# An antibody Fv against an acetolactate synthase small subunit

The binder covers a surface of strands, loops and flanking helices, where acidic side chains lie among hydrophobic patches. The target is the small subunit of acetolactate synthase from Kytococcus, possibly a single domain of it. All structures and effects here are predictions, and none rests on a binding measurement.

Target sequence: MKRHALSVTAENHPGVLTKVCGLFATRDANIQYLAAAPTLQKGVSHMTIVVRANDQFDVEDLITHVEQVPHVVAVEAIDDVDAVATELQTTADRAPRTVGSLTQRAF

Starting Fv: VH: EVQLVESGGGLVQPGGSLRLSCAASGFKLRTRTMHWVRQAPGKGLEWVSAIGTGKGITYYADSVKGRFTISRDNSKNTLYLQMNSLRAEDTAVYYCARNFAGFGPSFGTFDVWGQGTLVTVSS VL: DIQMTQSPSSLSASVGDRVTITCQASQDISNRLNWYQQKPGKAPKLLIYDATKLHTGVPSRFSGSGSGTDFTFTISSLQPEDIATYYCQQRYSLPLTFGQGTKVEIK

Computed backbone of the complex, before any changes:
């Protein structure tokens, strides 16, 4: 299993994220990380998606299909997948005060 | 191993045309936003144009809008800049540059550059 | 258009010196500021992106700080191979614009 990361820029519209995520599922690619947030441009959001997939996964084919989703403006492959995954994991670990393991009581 | 190599520069008269090429290796051009940036001799850097992935939405600096056309041929892994109605002020080294892709929005960060091709517009 | 003003336009320093270059934007650009190095006769090279982030493979003696309108680029200990012109560049809005450059020389 290998990881891939995509940078997706899209206009805000209901269903865009769902359609993009569905394209991964039909290719047996498991989403490991997903972050979506508005950009500085009004009405435009950015998504960072990290997936695990087998050796038969074709990232270029996926990009082609994601680009065709209505309201998607740009899709780019990310070279340093590990750096992006680390940033996303770091963000998740900084969530407001909760136990890091559900077996721990909070402090 | 990621490389960009520009070609097609040369001497041309005002009003003339020239097509620049940028051959990419070590990555698929279609997966990244690409730019042209120019540098007049002894001067600073000026952004010229960009082309996105997919439908290939294009962007141009006002100084070249209507005269220059950015395009690419994914089967040849090559980016182009068609320059028409050239003027003396278009004289520069033209660089192709790859847009960085990382965590979060990154449009306008240039992580790989070619070595440039000189365009001289002179009588 | 957003104007980027660098200071100084040139400087001379000794090997081992700390070098500081400033860049001022004509309006608030958040952290959307990059730094490039251009050696004579060569293409620019990305050093720092989004004000503070070191690009892969760039030596740790290079650093950046600032946000909003005022940004600083620092070489903690100048090396002979750092002779170059340094450019700041904003990516907050189109057109993408560069500072005029700062030429760094060895005494």
């Amino acid at each position: 299993m290998k990881r891939h990361a995509l940078s997706v820029t899209a206009e805000n519209h209901p269903g865009v994220l769902t359609k993009v995520c569905g394209l991964f599922a039909t290719r047996d690619a498991n989403i490991q990380y997903l972050a979506a947030a508005p950009t500085l441009q009004k009405g435009v959001s950015h998504m960072t998606i990290v997936v695990r997939a087998n050796d038969q996964f074709d990232v270029e084919d996926l990009i082609t299909h994601v680009e065709q989703v209505p309201h998607v403006v740009a899709v780019e492959a990310i070279d340093d997948v590990d750096a992006v995954a680390t940033e996303l994991q770091t963000t998740a670990d900084r969530a407001p005060r909760t136990v890091g393991s559900l077996t721990q009581r909070a402090f | 191993e990621v490389q960009l190599v520009e070609s097609g520069g040369g001497l041309v008269q005002p009003g003339g045309s020239l097509r620049l090429s940028c051959a990419a290796s070590g990555f698929k051009l279609r997966t990244r936003t690409m730019h042209w940036v120019r540098q007049a001799p002894g001067k600073g850097l000026e952004w010229v144009s960009a082309i996105g992935t997919g439908k290939g939405i294009t962007y141009y600096a006002d100084s070249v809008k209507g005269r220059f056309t950015i395009s690419r041929d994914n089967s040849k892994n090559t980016l182009y800049l068609q320059m028409n109605s050239l003027r003396a002020e278009d004289t520069a080294v033209y660089y192709c540059a790859r847009n960085f892709a990382g965590f979060g929005p990154s449009f306008g960060t240039f992580d790989v550059w070619g070595q440039g091709t000189l365009v001289t517009v002179s009588s | 258009d957003i104007q980027m003003t660098q200071s100084p336009s040139s400087l001379s320093a000794s090997v081992g010196d700390r070098v500081t270059i400033t860049c001022q934007a004509s309006q608030d650009i958040s952290n959307r500021l990059n730094w490039y190095q251009q050696k004579p006769g060569k293409a620019p090279k990305l050093l720092i992106y989004d004000a503070t982030k070191l690009h892969t493979g760039v030596p740790s003696r290079f650093s950046g700080s600032g946000s909003g309108t005022d940004f600083t680029f620092t070489i903690s200990s100048l090396q002979p191979e750092d002779i170059a012109t340094y450019y700041c560049q904003q990516r907050y809005s189109l057109p993408l614009t560069f500072g005029q450059g700062t030429k760094v020389e060895i005494k």

Numbering is sequential along each chain. Initially, CDR-H1 meets target E60, I63, T64, E67 and the stretch from E76 to D79, while CDR-H2 contacts V75 and E67. CDR-H3 reaches target H46, T48, I78, D79 and the helix bearing V84, E87 and L88. Light-chain R32 rests on target L40. Each trial modifies the baseline, the best design so far, and is compared with it.

## CDR-H3 and the CDR-H1 arginines

Trial 1 makes heavy-chain A101P+G102T, and the predicted effect is negative. A101 originally lies against target I78, while G102 grazes I78 and V84. The variant cannot be placed reliably on the target. Proline and threonine both restrict the backbone and may distort the loop, but their effects cannot be separated.

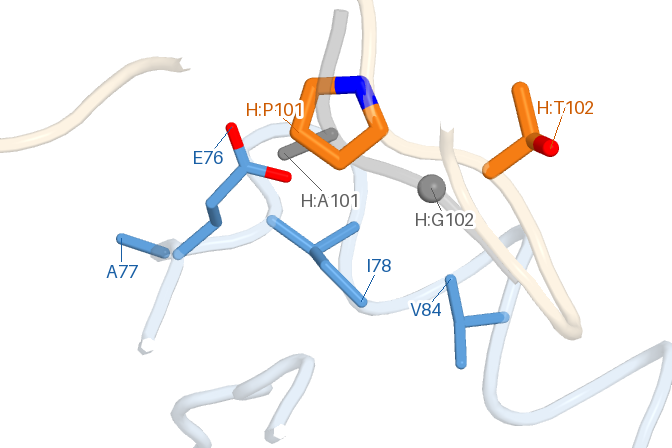
Heavy-chain A101P+G102T beside target E76, A77, I78 and V84, with old side chains gray, new ones orange and target residues blue. Here and below, any dashes link polar atoms that lie close in one sampled model; the text counts only contacts that most of the models share.

With heavy-chain R30I+A101R in trial 2, predicted affinity is much lower. Isoleucine can supply neither the hydrogen bond from R30 to target T64 nor its salt bridge with E67. Arginine at 101 brings bulk and charge to hydrophobic target I78. Either could explain why no dependable binding mode emerges.

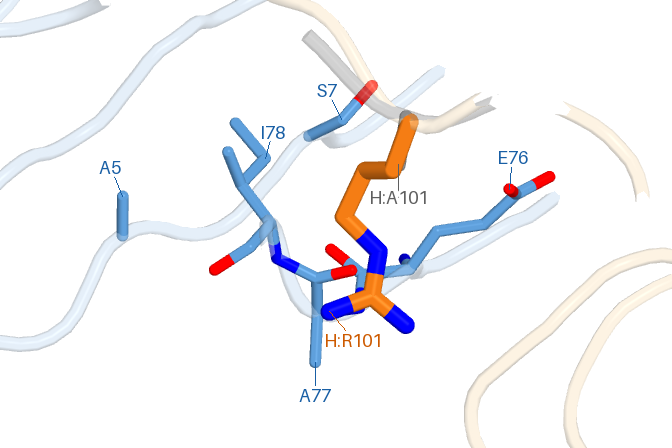
Heavy-chain A101R, laid onto the earlier design's pose, near target A5, S7, E76, A77 and I78.

Heavy-chain P105A, in trial 3, leaves predicted affinity essentially unchanged. Alanine sits against target H46 as proline does, so a small side chain appears sufficient in this setting. The baseline keeps proline.

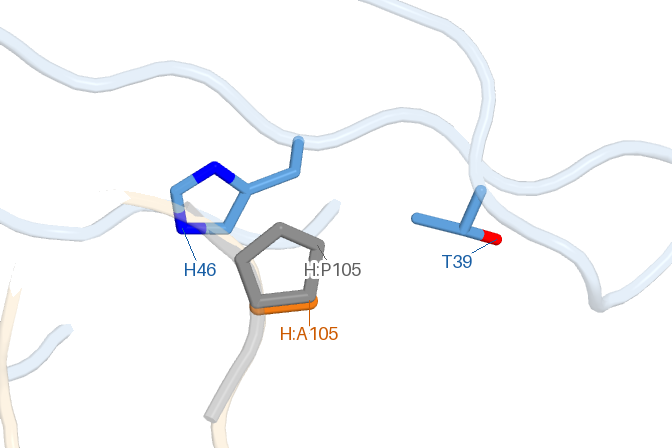
Heavy-chain P105A beside target T39 and H46.

In trial 4, heavy-chain R32M+F103R has a strongly negative predicted effect. Methionine cannot replace the salt bridge from R32 to target D79. F103 contacts target T48, V84, E87 and L88, a largely uncharged patch that may suit arginine poorly despite the glutamate. The variant's position on the target is uncertain.

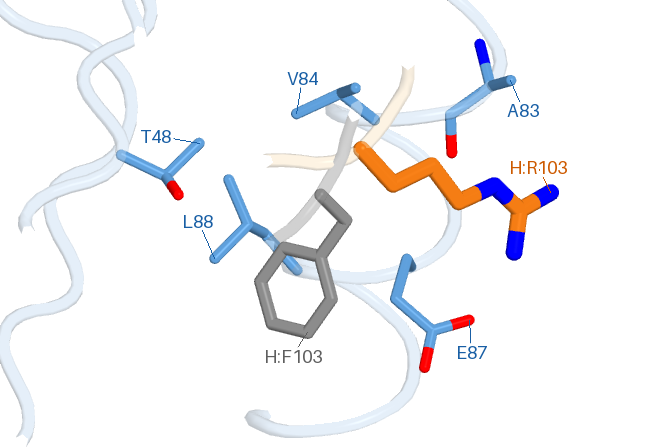
Heavy-chain F103R, laid onto the earlier design's pose, near target T48, A83, V84, E87 and L88.

Trial 5 tests heavy-chain R32S alone, and predicted affinity is lower. Serine is short and neutral, unable to form the salt bridge with target D79, and the complex is not modelled with confidence. Together with trial 4, this suggests that the charge pair helps anchor the Fv.

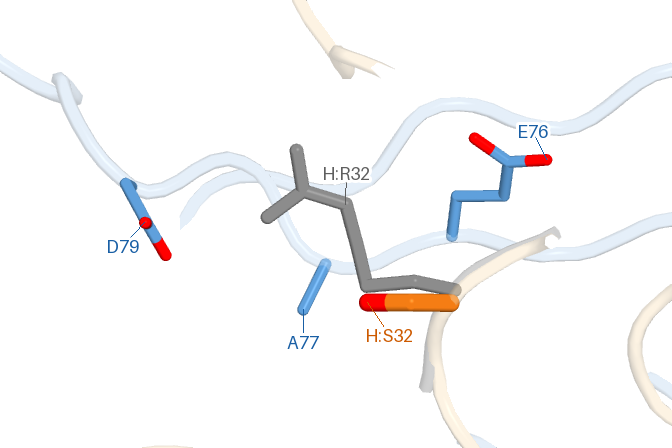
Heavy-chain R32S near target E76, A77 and D79.

For heavy-chain N99Y in trial 6, the predicted effect is strongly negative. N99 only brushes target E76, and the variant has no reliable placement, so contacts do not explain the size of the loss. The ring may crowd the base of CDR-H3.

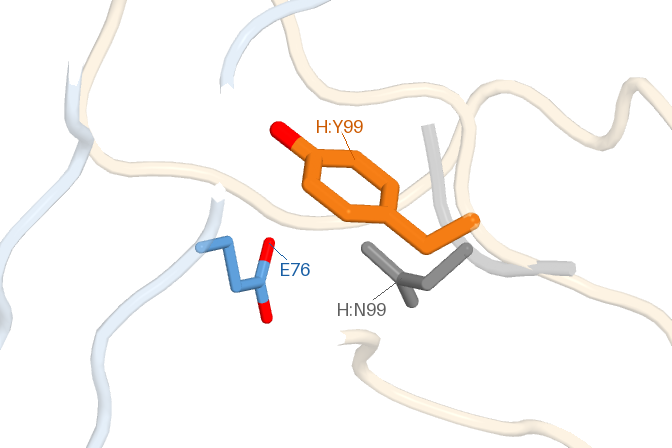
Heavy-chain N99Y near target E76.

Trial 7 introduces heavy-chain F103V, and predicted affinity is higher. Valine gives up phenylalanine's contact with target T48 but still lies against V84, E87 and L88. Elsewhere, heavy-chain D111 is no longer close to the like charge of target D79. A compact hydrophobic side chain may let the loop settle better against the helix, with less repulsion. F103V enters the baseline.

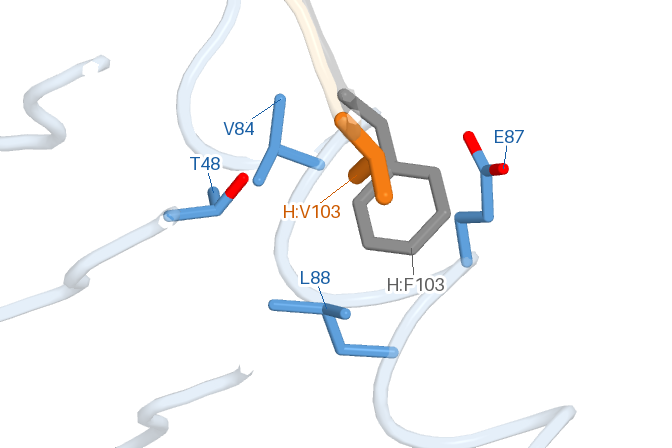
Heavy-chain F103V among target T48, V84, E87 and L88.

## The loop beside target H46 and its surroundings

Trial 8 repeats heavy-chain P105A on this baseline, with a negative predicted effect. Proline now touches target T39 as well as H46, whereas alanine reaches only H46. The extra contact plausibly explains the difference from trial 3: a substitution's cost can depend on its neighbors.

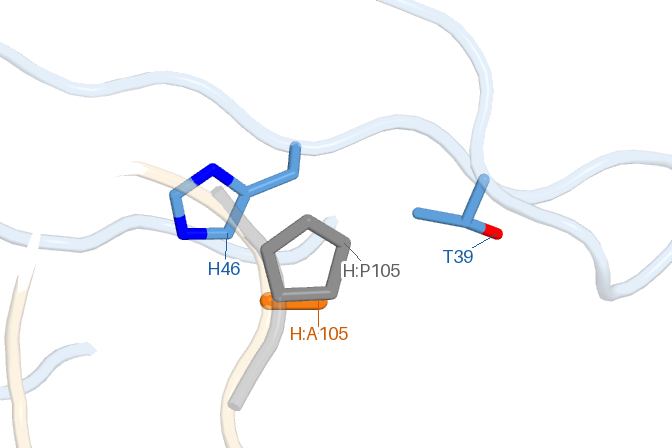
Heavy-chain P105A with target T39 and H46.

Heavy-chain G102A+P105Q, in trial 9, gives much lower predicted affinity. G102 lightly touches target H46, T48, I78 and V84, perhaps leaving no room even for a methyl group. Glutamine also removes the proline ring from target T39 and H46. No dependable complex emerges, and neither substitution can be singled out.

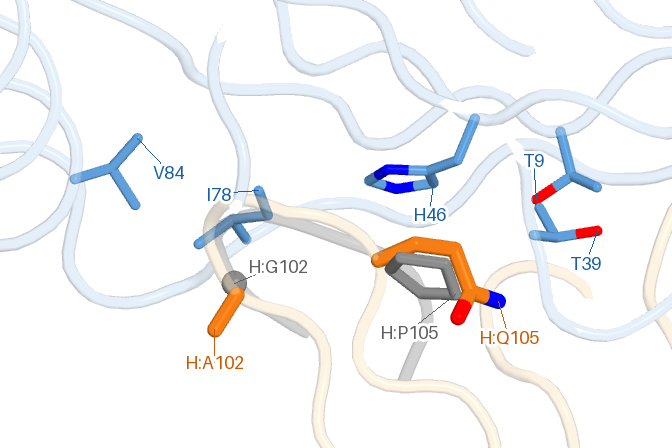
Heavy-chain G102A+P105Q near target T9, T39, H46, I78 and V84.

The predicted effect of heavy-chain G54A+P105G in trial 10 is negative. A54 retains the backbone hydrogen bond to target E67 and adds packing there. G105 trades proline's packing on target T39 and H46 for a backbone hydrogen bond to H46. Backbone hydrogen bonds from heavy-chain T33 to target E76 and from heavy-chain G104 to target T48 disappear, and heavy-chain D111 again approaches target D79. A looser CDR-H3 could be responsible, though G54A is not tested alone.

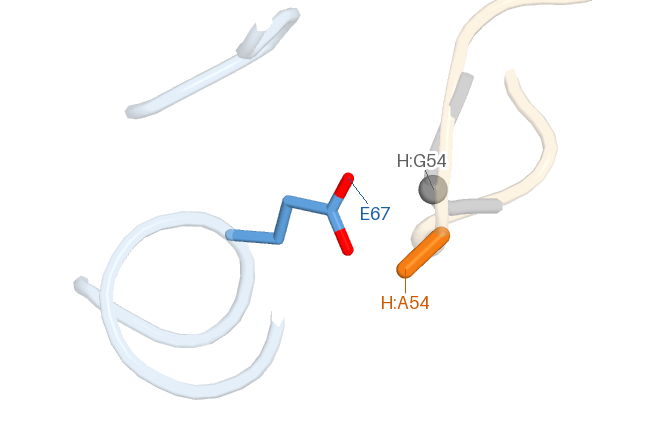
Heavy-chain G54A beside target E67.

## CDR-H3 and the light-chain edge

Trial 11 combines heavy-chain G102E+light-chain Y92G, and predicted affinity is far lower. Glutamate puts a charge where glycine skims target I78 and V84, not far from acidic E87. Light-chain Y92 loses the ring that rests on target L40. Both are plausible costs, but the variant's binding mode is unresolved.

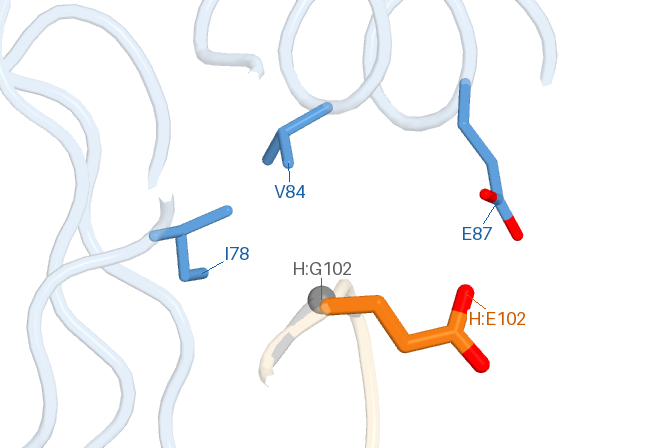
Heavy-chain G102E near target I78, V84 and E87.

In trial 12, heavy-chain N99S+light-chain R32H has a large negative predicted effect, and the Fv cannot be positioned reliably. Histidine may not reproduce the packing of arginine's long side chain on target L40. N99 makes only slight contact with target E76, yet both larger and smaller replacements accompany losses. It may support the loop's shape, although the light-chain substitution confounds this trial.

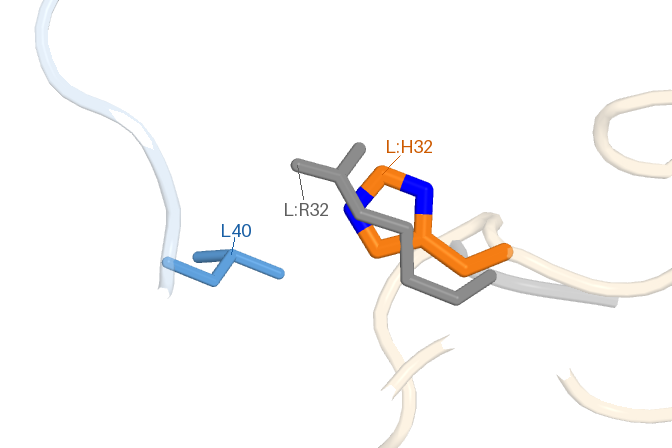
Light-chain R32H beside target L40.

## CDR-H1 and CDR-H2 along the target helix and strand

With heavy-chain T31F+K55R in trial 13, the predicted effect is positive. F31 keeps threonine's packing on target I63 and A77 and its backbone hydrogen bond with A77, and also reaches E60. Where K55 has no stable contact, R55 hydrogen-bonds to the backbone of target V72. Heavy-chain T53 gains packing on target E76, while heavy-chain G54 loses its hydrogen bond to E67. The broader ring and the longer hydrogen-bond donor may both help, and both are carried forward.

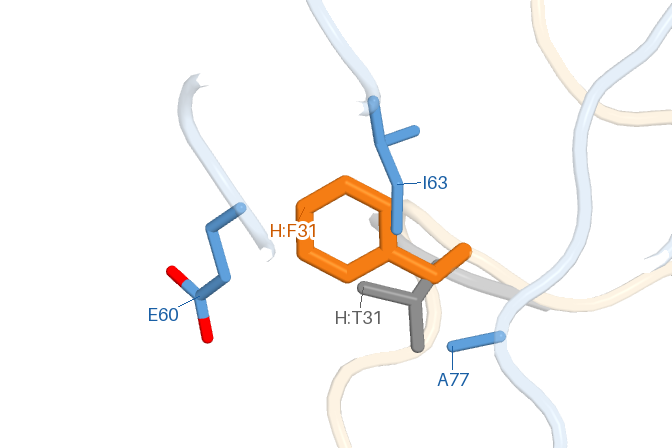
Heavy-chain T31F against target E60, I63 and A77.

Trial 14 makes heavy-chain G52L+S106M, and predicted affinity is higher. G52 has no lasting target contact, whereas leucine rests on target A74, although heavy-chain T53 loses its packing on E76. Neither serine nor methionine at 106 steadily touches the target. Covering the exposed alanine is the more visible explanation, but an indirect contribution from M106 remains possible. Both join the baseline.

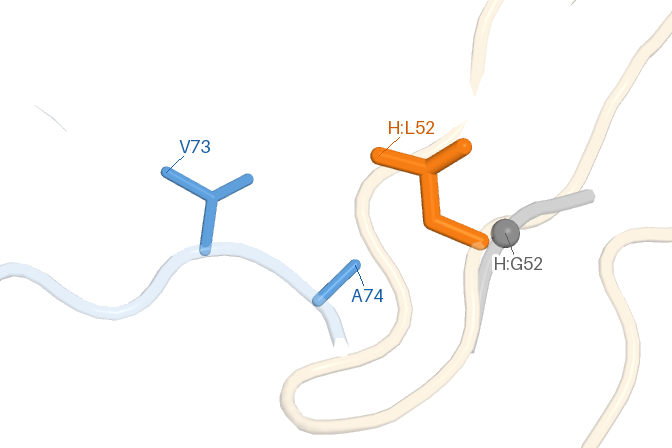
Heavy-chain G52L near target V73 and A74.

For heavy-chain F31H+P105Y in trial 15, predicted affinity is lower. H31 preserves phenylalanine's contacts and adds a hydrogen bond to target E60. Y105 extends beyond target T39 and H46 to T9 and Q41, hydrogen-bonding to the latter. Heavy-chain R30 gains a salt bridge with target E60 but loses its hydrogen bond to T64, and heavy-chain T53 gains packing on V75. The added contacts do not explain the outcome. Burying polar groups or losing proline's rigidity may outweigh them.

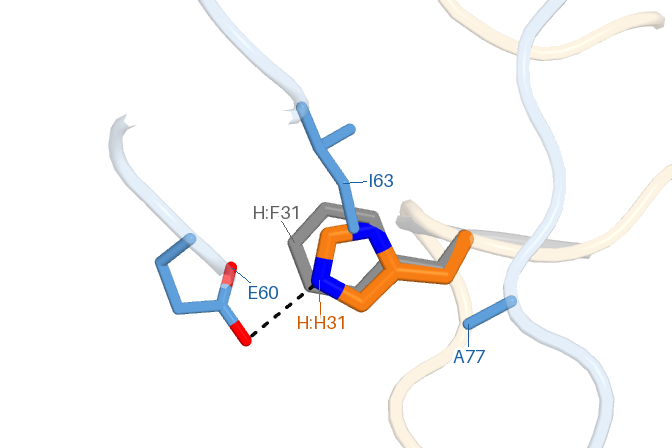
Heavy-chain F31H against target E60, I63 and A77.

## The assembled interface

The best design is that of trial 14, carrying heavy-chain T31F+G52L+K55R+F103V+S106M. Its predicted affinity is far higher than that of the starting Fv, and its interface is modelled with confidence.

Final Fv: VH: EVQLVESGGGLVQPGGSLRLSCAASGFKLRFRTMHWVRQAPGKGLEWVSAILTGRGITYYADSVKGRFTISRDNSKNTLYLQMNSLRAEDTAVYYCARNFAGVGPMFGTFDVWGQGTLVTVSS VL: DIQMTQSPSSLSASVGDRVTITCQASQDISNRLNWYQQKPGKAPKLLIYDATKLHTGVPSRFSGSGSGTDFTFTISSLQPEDIATYYCQQRYSLPLTFGQGTKVEIK

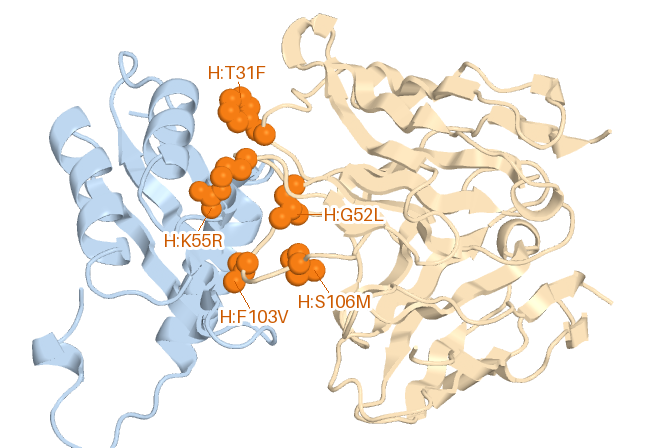
The whole final complex, with the target pale blue, the binder pale orange and side chains that differ from the start as orange spheres.

## What the target favors

The predictions favor positive side chains facing the target's acids. Heavy-chain K28 pairs with target E60, heavy-chain R30 with E67, heavy-chain R32 and R98 with D79, and light-chain K53 with E87. Of these, only heavy-chain R32 is tested alone. Hydrogen bonds from heavy-chain F31, T33, T53 and R55 follow the target segment from V72 to A77.

Hydrophobic contacts appear to need matching sizes: heavy-chain valine rather than phenylalanine at 103 against target V84 and L88, and, on evidence from paired substitutions, phenylalanine at 31 over I63 and leucine at 52 over A74. Light-chain R32 and Y92 cover target L40.

In CDR-H3, the predictions favor keeping heavy-chain N99, small residues at 101 and 102, and proline at 105 against target T39 and H46. They argue against bulk at 99, charge at 101 to 103 and removal of the salt bridge from heavy-chain R32 to target D79, although the evidence on charge at 101 to 103 comes only from combined substitutions.